Substitutions in a minibinder directed at a RelE/ParE family toxin

The target was a type II toxin-antitoxin system RelE/ParE family toxin from Flavobacteriaceae.

Target sequence: MEINFTTSANISFEDEIEFILRKWNLDEVEKFMNLVDDFVNNLSKNPYLGKKSNKRAIRVFVISKQTTVIYKVFDDINRIDVLYFWNNKRNPKDLKKYII

Starting binder sequence: QESKREREKQALLLAALFFFIGFTPASRRRRRRRADDDDDDDDNGIDWPYFYRAFRELAEKLGMDPDLFERVFSIVKRAFERRRRFRR

All structures and binding outcomes described here were computed, not measured.

1. The first candidate carried R29A/I75L. Binder R29 lay in a loop without lasting target contact, while I75, in the third helix, rested against target V29, E30 and M33. The predicted interface was plausibly as stable as before, and the starting design remained the current lead. A29 stayed clear of the target and L75 met the same residues as isoleucine, as might be expected of a similarly sized hydrophobic side chain, although binder A79 lost contact with target F13.

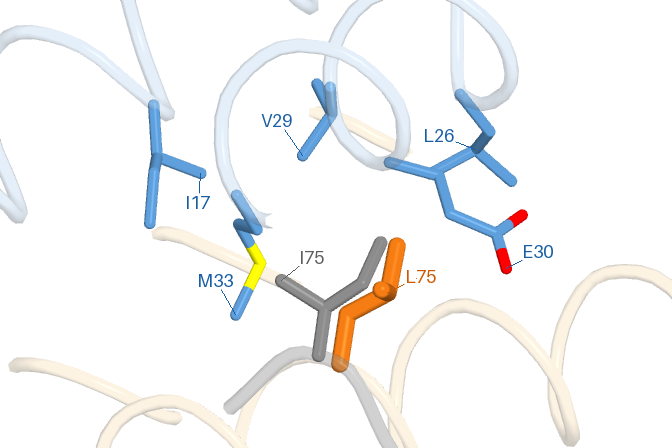
I75L is shown near target V29, E30 and M33, with the old side chain gray, the new one orange and target residues blue. In every panel, a dashed line is a polar contact in that particular model; the discussion ignores those that don't recur across predictions.

2. R82T replaced a third-helix arginine that lay against target F5, F13 and D37 and formed a salt bridge with D37. It left the binder a stronger one in the prediction, and this candidate became the current lead. T82 hydrogen-bonded to D37, while binder F86 gained a backbone-to-backbone hydrogen bond with target I3 and contact with N41. The shorter side chain may have let the binder's tail settle closer while still giving the aspartate a polar partner.

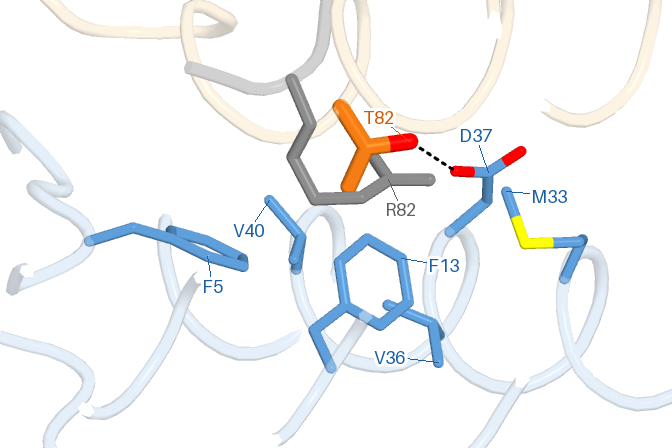
R82T is shown with target F5, F13, D37 and V40.

3. A11D altered a first-helix alanine that touched target L21 and R22. For this variant the predicted affinity held steady, and the substitution was not kept. D11 retained contact with R22 but not L21. A carboxylate beside arginine may have offset the lost nonpolar contact, though no salt bridge appeared.

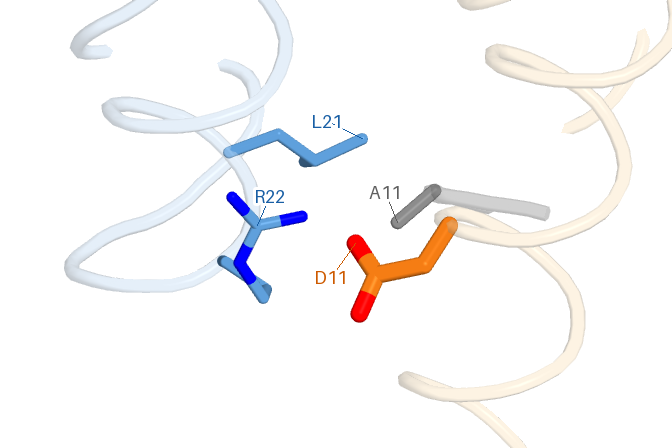
A11D is shown beside target L21 and R22.

4. I75L was next tried alone in the current lead, where I75 touched target V29 and E30. Introducing it left the computed affinity essentially unchanged, and isoleucine was retained. L75 reached the same residues, suggesting that this site was indifferent to where the hydrophobic side chain branched.

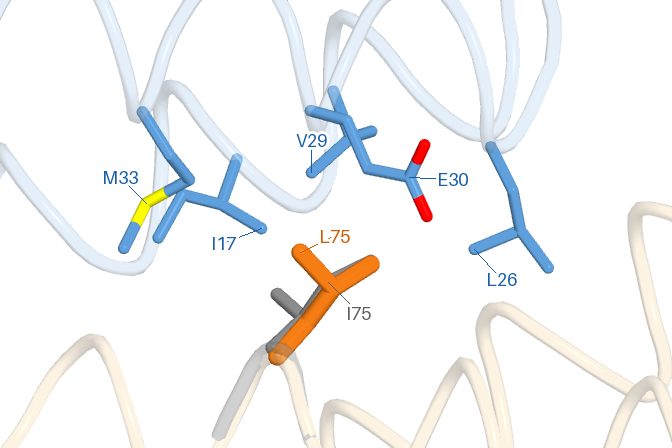
I75L is shown with target L26, V29, E30 and M33.

5. F86R changed a residue in the binder's terminal loop that nestled against target I3, V40, N41 and S44 and shared a backbone hydrogen bond with I3. It rendered the binder neither more nor less potent at binding in the model, and was not adopted. R86 only grazed target E2, I3 and V40. The contacts did not explain why so much could be given up, although the positive charge near E2 may have compensated.

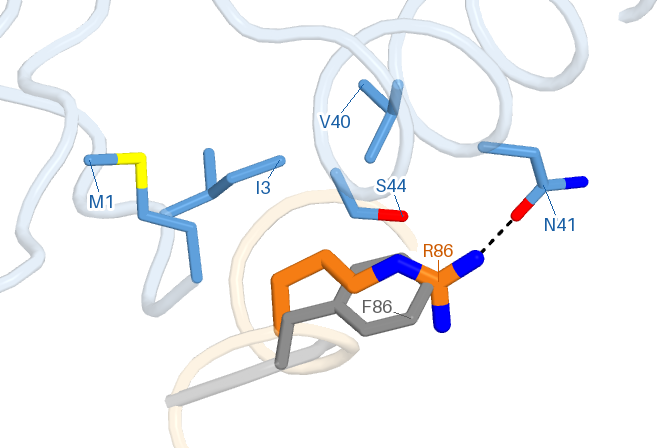
F86R is shown with target I3, V40, N41 and S44.

6. R85P replaced an arginine at the end of the third helix that hydrogen-bonded to target N41. Put simply, the binder was predicted to stick much less tightly, and the current lead stood. P85 merely brushed target E2 and I3, and neighbouring F86 lost both its backbone bond to target I3 and its contact with N41. Proline lacks an amide hydrogen and restricts the backbone, so it probably distorted the helix end and displaced the tail.

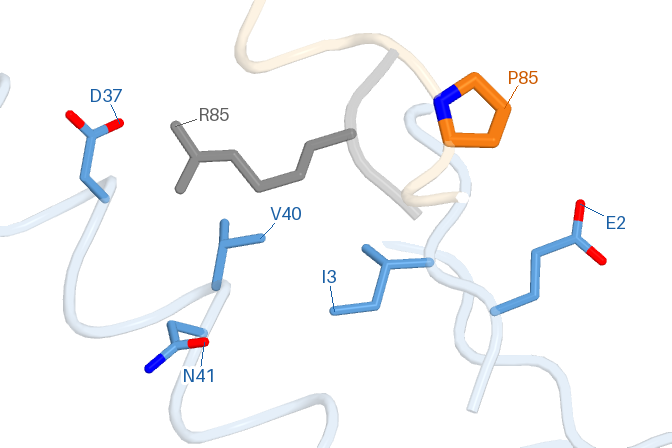
R85P is shown with target E2, I3, V40 and N41.

7. A11T/A79I enlarged two binder alanines: A11, against target L21 and R22, and the third helix's A79, against target F13. The modelled interface was plausibly far less stable, and both substitutions were discarded. T11 made only glancing contact with L21 and R22, whereas I79 reached target F13, I17 and M33. Despite this wider reach, added bulk may have wedged the helices apart, and β-branched residues also suit helices less well than alanine. Neither substitution could be blamed individually.

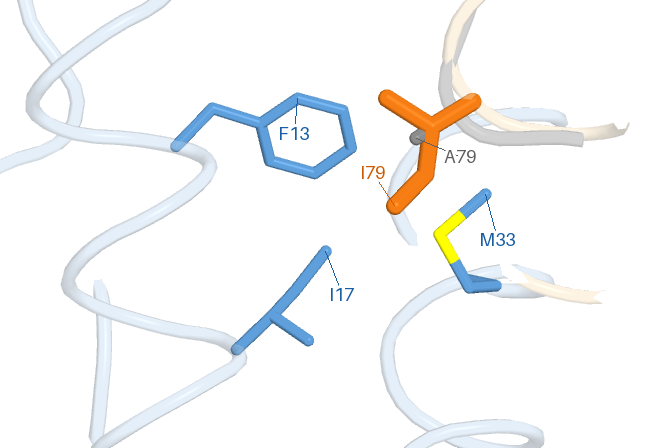
A79I is shown with target F13, I17 and M33.

8. F18S removed a first-helix aromatic ring that lay across target E14 and I17. It left a much weaker binder by prediction and was rejected. S18 scarcely reached E14, binder L14 lost target L21, and F86 lost its backbone bond with target I3. A small polar residue presumably could not cover I17 and the aliphatic part of E14, loosening the fit beyond this position.

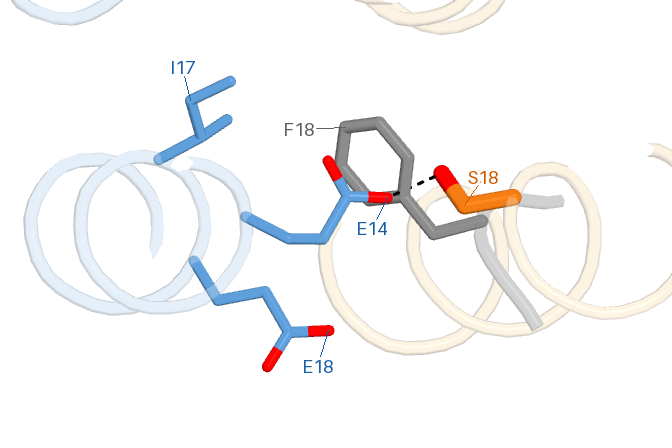
F18S is shown with target E14, I17 and E18.

9. R85V again replaced the binder arginine that hydrogen-bonded to target N41. For this variant the computed affinity held steady, and the current lead was unchanged. V85 made no persistent contact with the target. The bond to N41 therefore seemed dispensable, which supported a backbone explanation for the effect of proline.

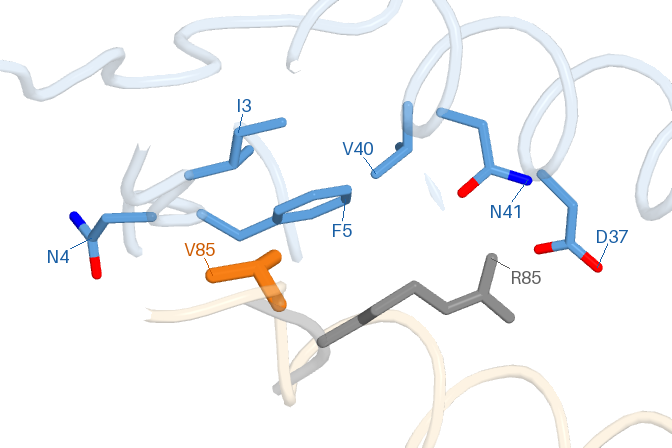
R85V is shown with target D37, V40 and N41.

10. R87Y changed a terminal-loop residue that lightly touched target E2 and I3. Introducing it left the predicted affinity about the same, and it was not carried forward. Y87 found no regular partner, and binder F86 lost its backbone bond to target I3 and its contact with N41. Those interactions were apparently not essential, so their loss alone was unlikely to explain the results for R85P or F18S.

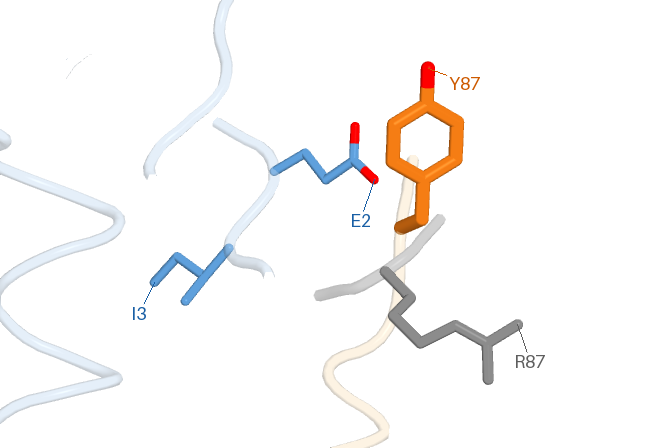
R87Y is shown near target E2 and I3.

11. S27R/R85K combined a substitution at a binder loop serine lacking sustained target contact with one at the arginine bonded to target N41. The pair rendered the binder more potent at binding in the prediction, and this candidate became the current lead. R27 likewise remained off the target, K85 preserved the hydrogen bond to N41, and binder L68 gained contact with target L26. A subtle shift in pose or added positive charge near an acidic surface might have helped, but the contacts gave no clear explanation, and neither substitution was tested alone.

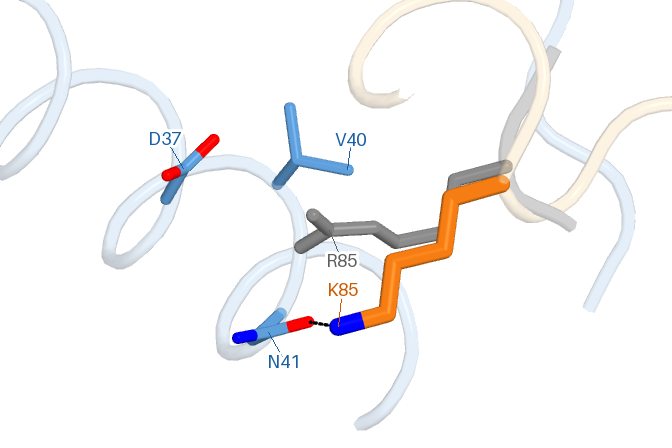
R85K is shown with target D37, V40 and N41.

12. F86I replaced the binder ring that still sat against target I3, V40, N41 and S44, with its backbone bonded to I3. Put simply, this binder was expected to stick less tightly, so phenylalanine stayed. I86 had no enduring target contact and binder K85 lost its bond to N41, although T82 gained contact with target F13. Since arginine had been tolerated in the preceding lead, aromaticity was probably not required. The shorter, β-branched isoleucine may have lacked the reach to keep the tail on the target.

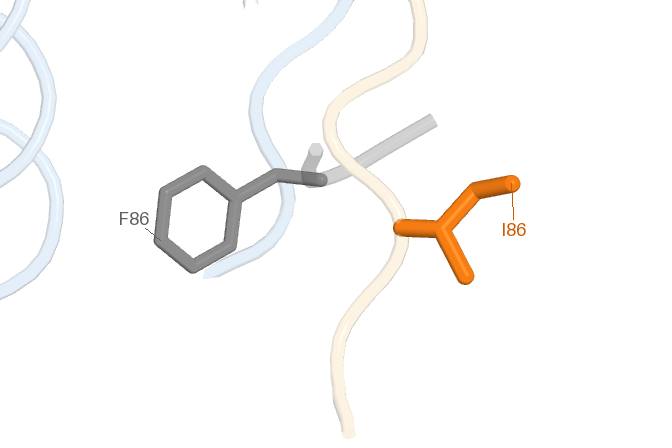
F86I is shown with the old binder laid onto the new pose, and no target residue is close enough to be drawn.

13. L12I altered a first-helix residue that did not consistently touch the target. The computed interface was plausibly as stable as before, and the substitution was not retained. I12 was equally uninvolved, as suited a conservative exchange outside the interface. Binder L68 lost target L26, suggesting that this contact mattered little by itself.

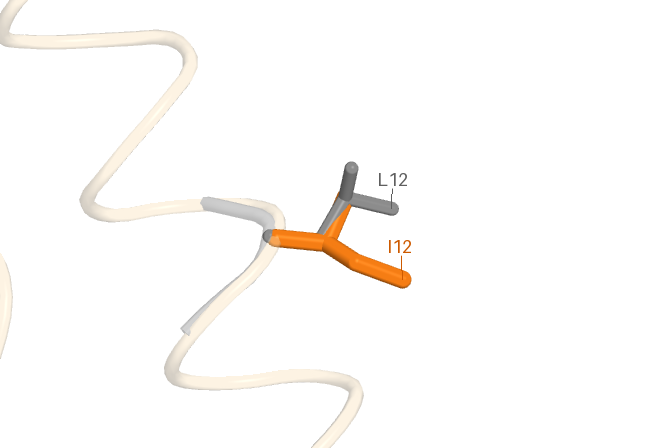
L12I is shown with no target residue close enough to be drawn.

14. D38T/R87G changed two binder loop residues: D38, which had no settled target contact, and R87, which skimmed target E2, I3 and N4. The pair left a weaker binder in the model and was set aside. T38 remained off the target, and G87 only brushed E2 and I3. Binder L68, K85 and F86 lost their interactions with target L26, N41 and S44, respectively. Glycine may have made the tail too mobile, given that tyrosine had been tolerated there, but a contribution from D38T could not be excluded.

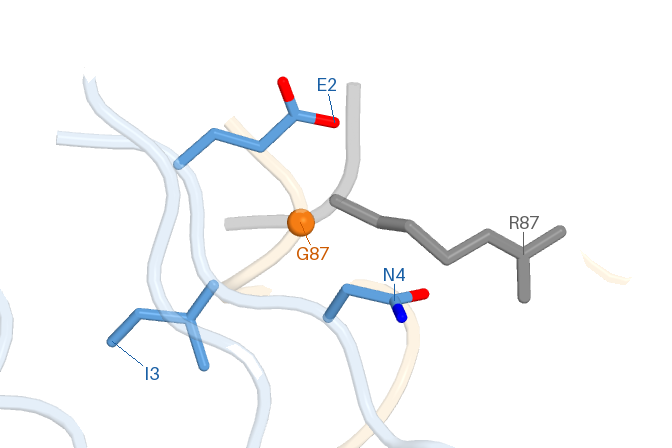
R87G is shown with target E2, I3 and N4.

15. E8M replaced a first-helix glutamate in marginal contact with target R22. For this variant the predicted affinity declined, and glutamate was kept. M8 did not engage the target. Binder R7 and R83 gained contact with target L21 and E14, respectively, while L68 lost target L26 and K85 lost its bond to N41. The glutamate may have provided attraction to R22 without forming a defined salt bridge.

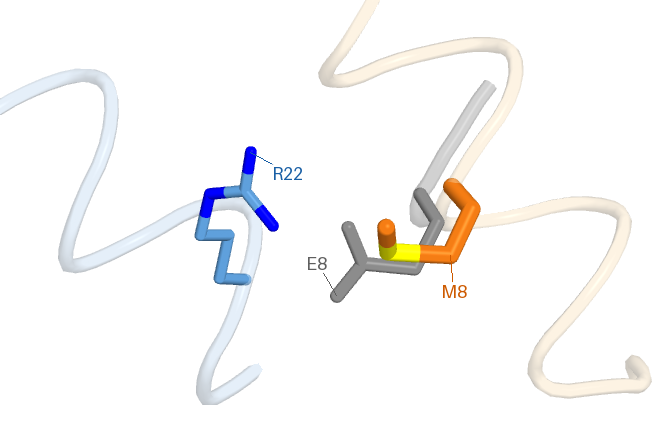
E8M is shown beside target R22.

16. L14E/F18M altered adjacent turns of the binder's first helix, where L14 lay against target I17, E18 and L21, and F18 against target E14 and I17. Introducing the pair greatly decreased the predicted affinity, and it was rejected. The variant could not be placed reliably on the target, so no new contacts could be assigned. A carboxylate facing hydrophobic residues and target E18 was probably unfavorable, and methionine may have covered less than the ring, but their effects were not separated.

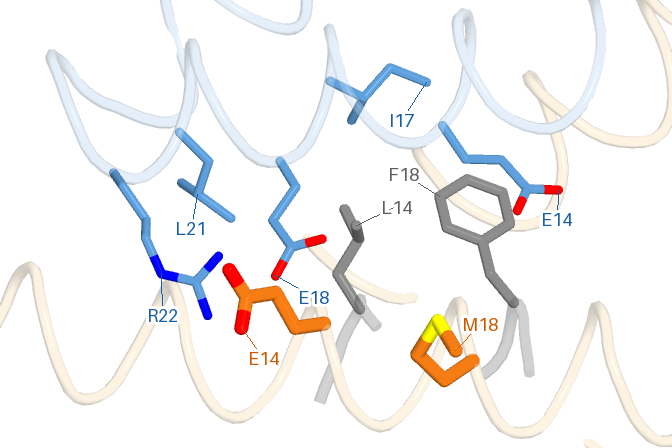
L14E/F18M is shown with the variant laid onto the earlier design's pose, near target E14, I17, E18 and L21.

The best design was candidate 11, which carried S27R/R82T/R85K. It was predicted to bind far better than the starting design, with a confidently modelled interface.

Final binder sequence: QESKREREKQALLLAALFFFIGFTPARRRRRRRRADDDDDDDDNGIDWPYFYRAFRELAEKLGMDPDLFERVFSIVKRAFETRRKFRR

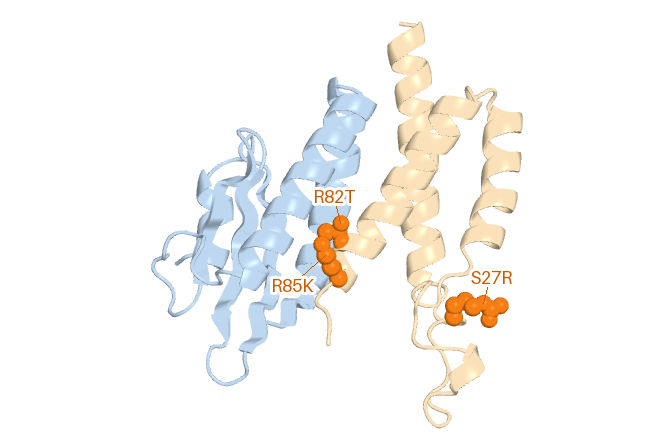
The whole final complex is shown with the target pale blue, the binder pale orange and the side chains that differ from the start as orange spheres.

The predictions favored a binder whose first helix covered target I17 and L21 with large hydrophobic residues, as L14 and F18 did, and kept an acidic residue at position 8 near target R22. On the third helix they favored threonine over arginine at 82, facing target D37, and accepted isoleucine or leucine at 75. Binder R71, R78 and R83 formed salt bridges with target D27/E30, D37 and E14, respectively, and R7 hydrogen-bonded to the backbone of target R22 and W24, although none of these was varied. In the tail, position 86 suited phenylalanine or arginine, while lysine at 85 was favored in combination with R27. The changes to avoid, by prediction, were serine at 18, methionine at 8, proline at 85 and isoleucine at 86, together with the pairs A11T/A79I, D38T/R87G and L14E/F18M.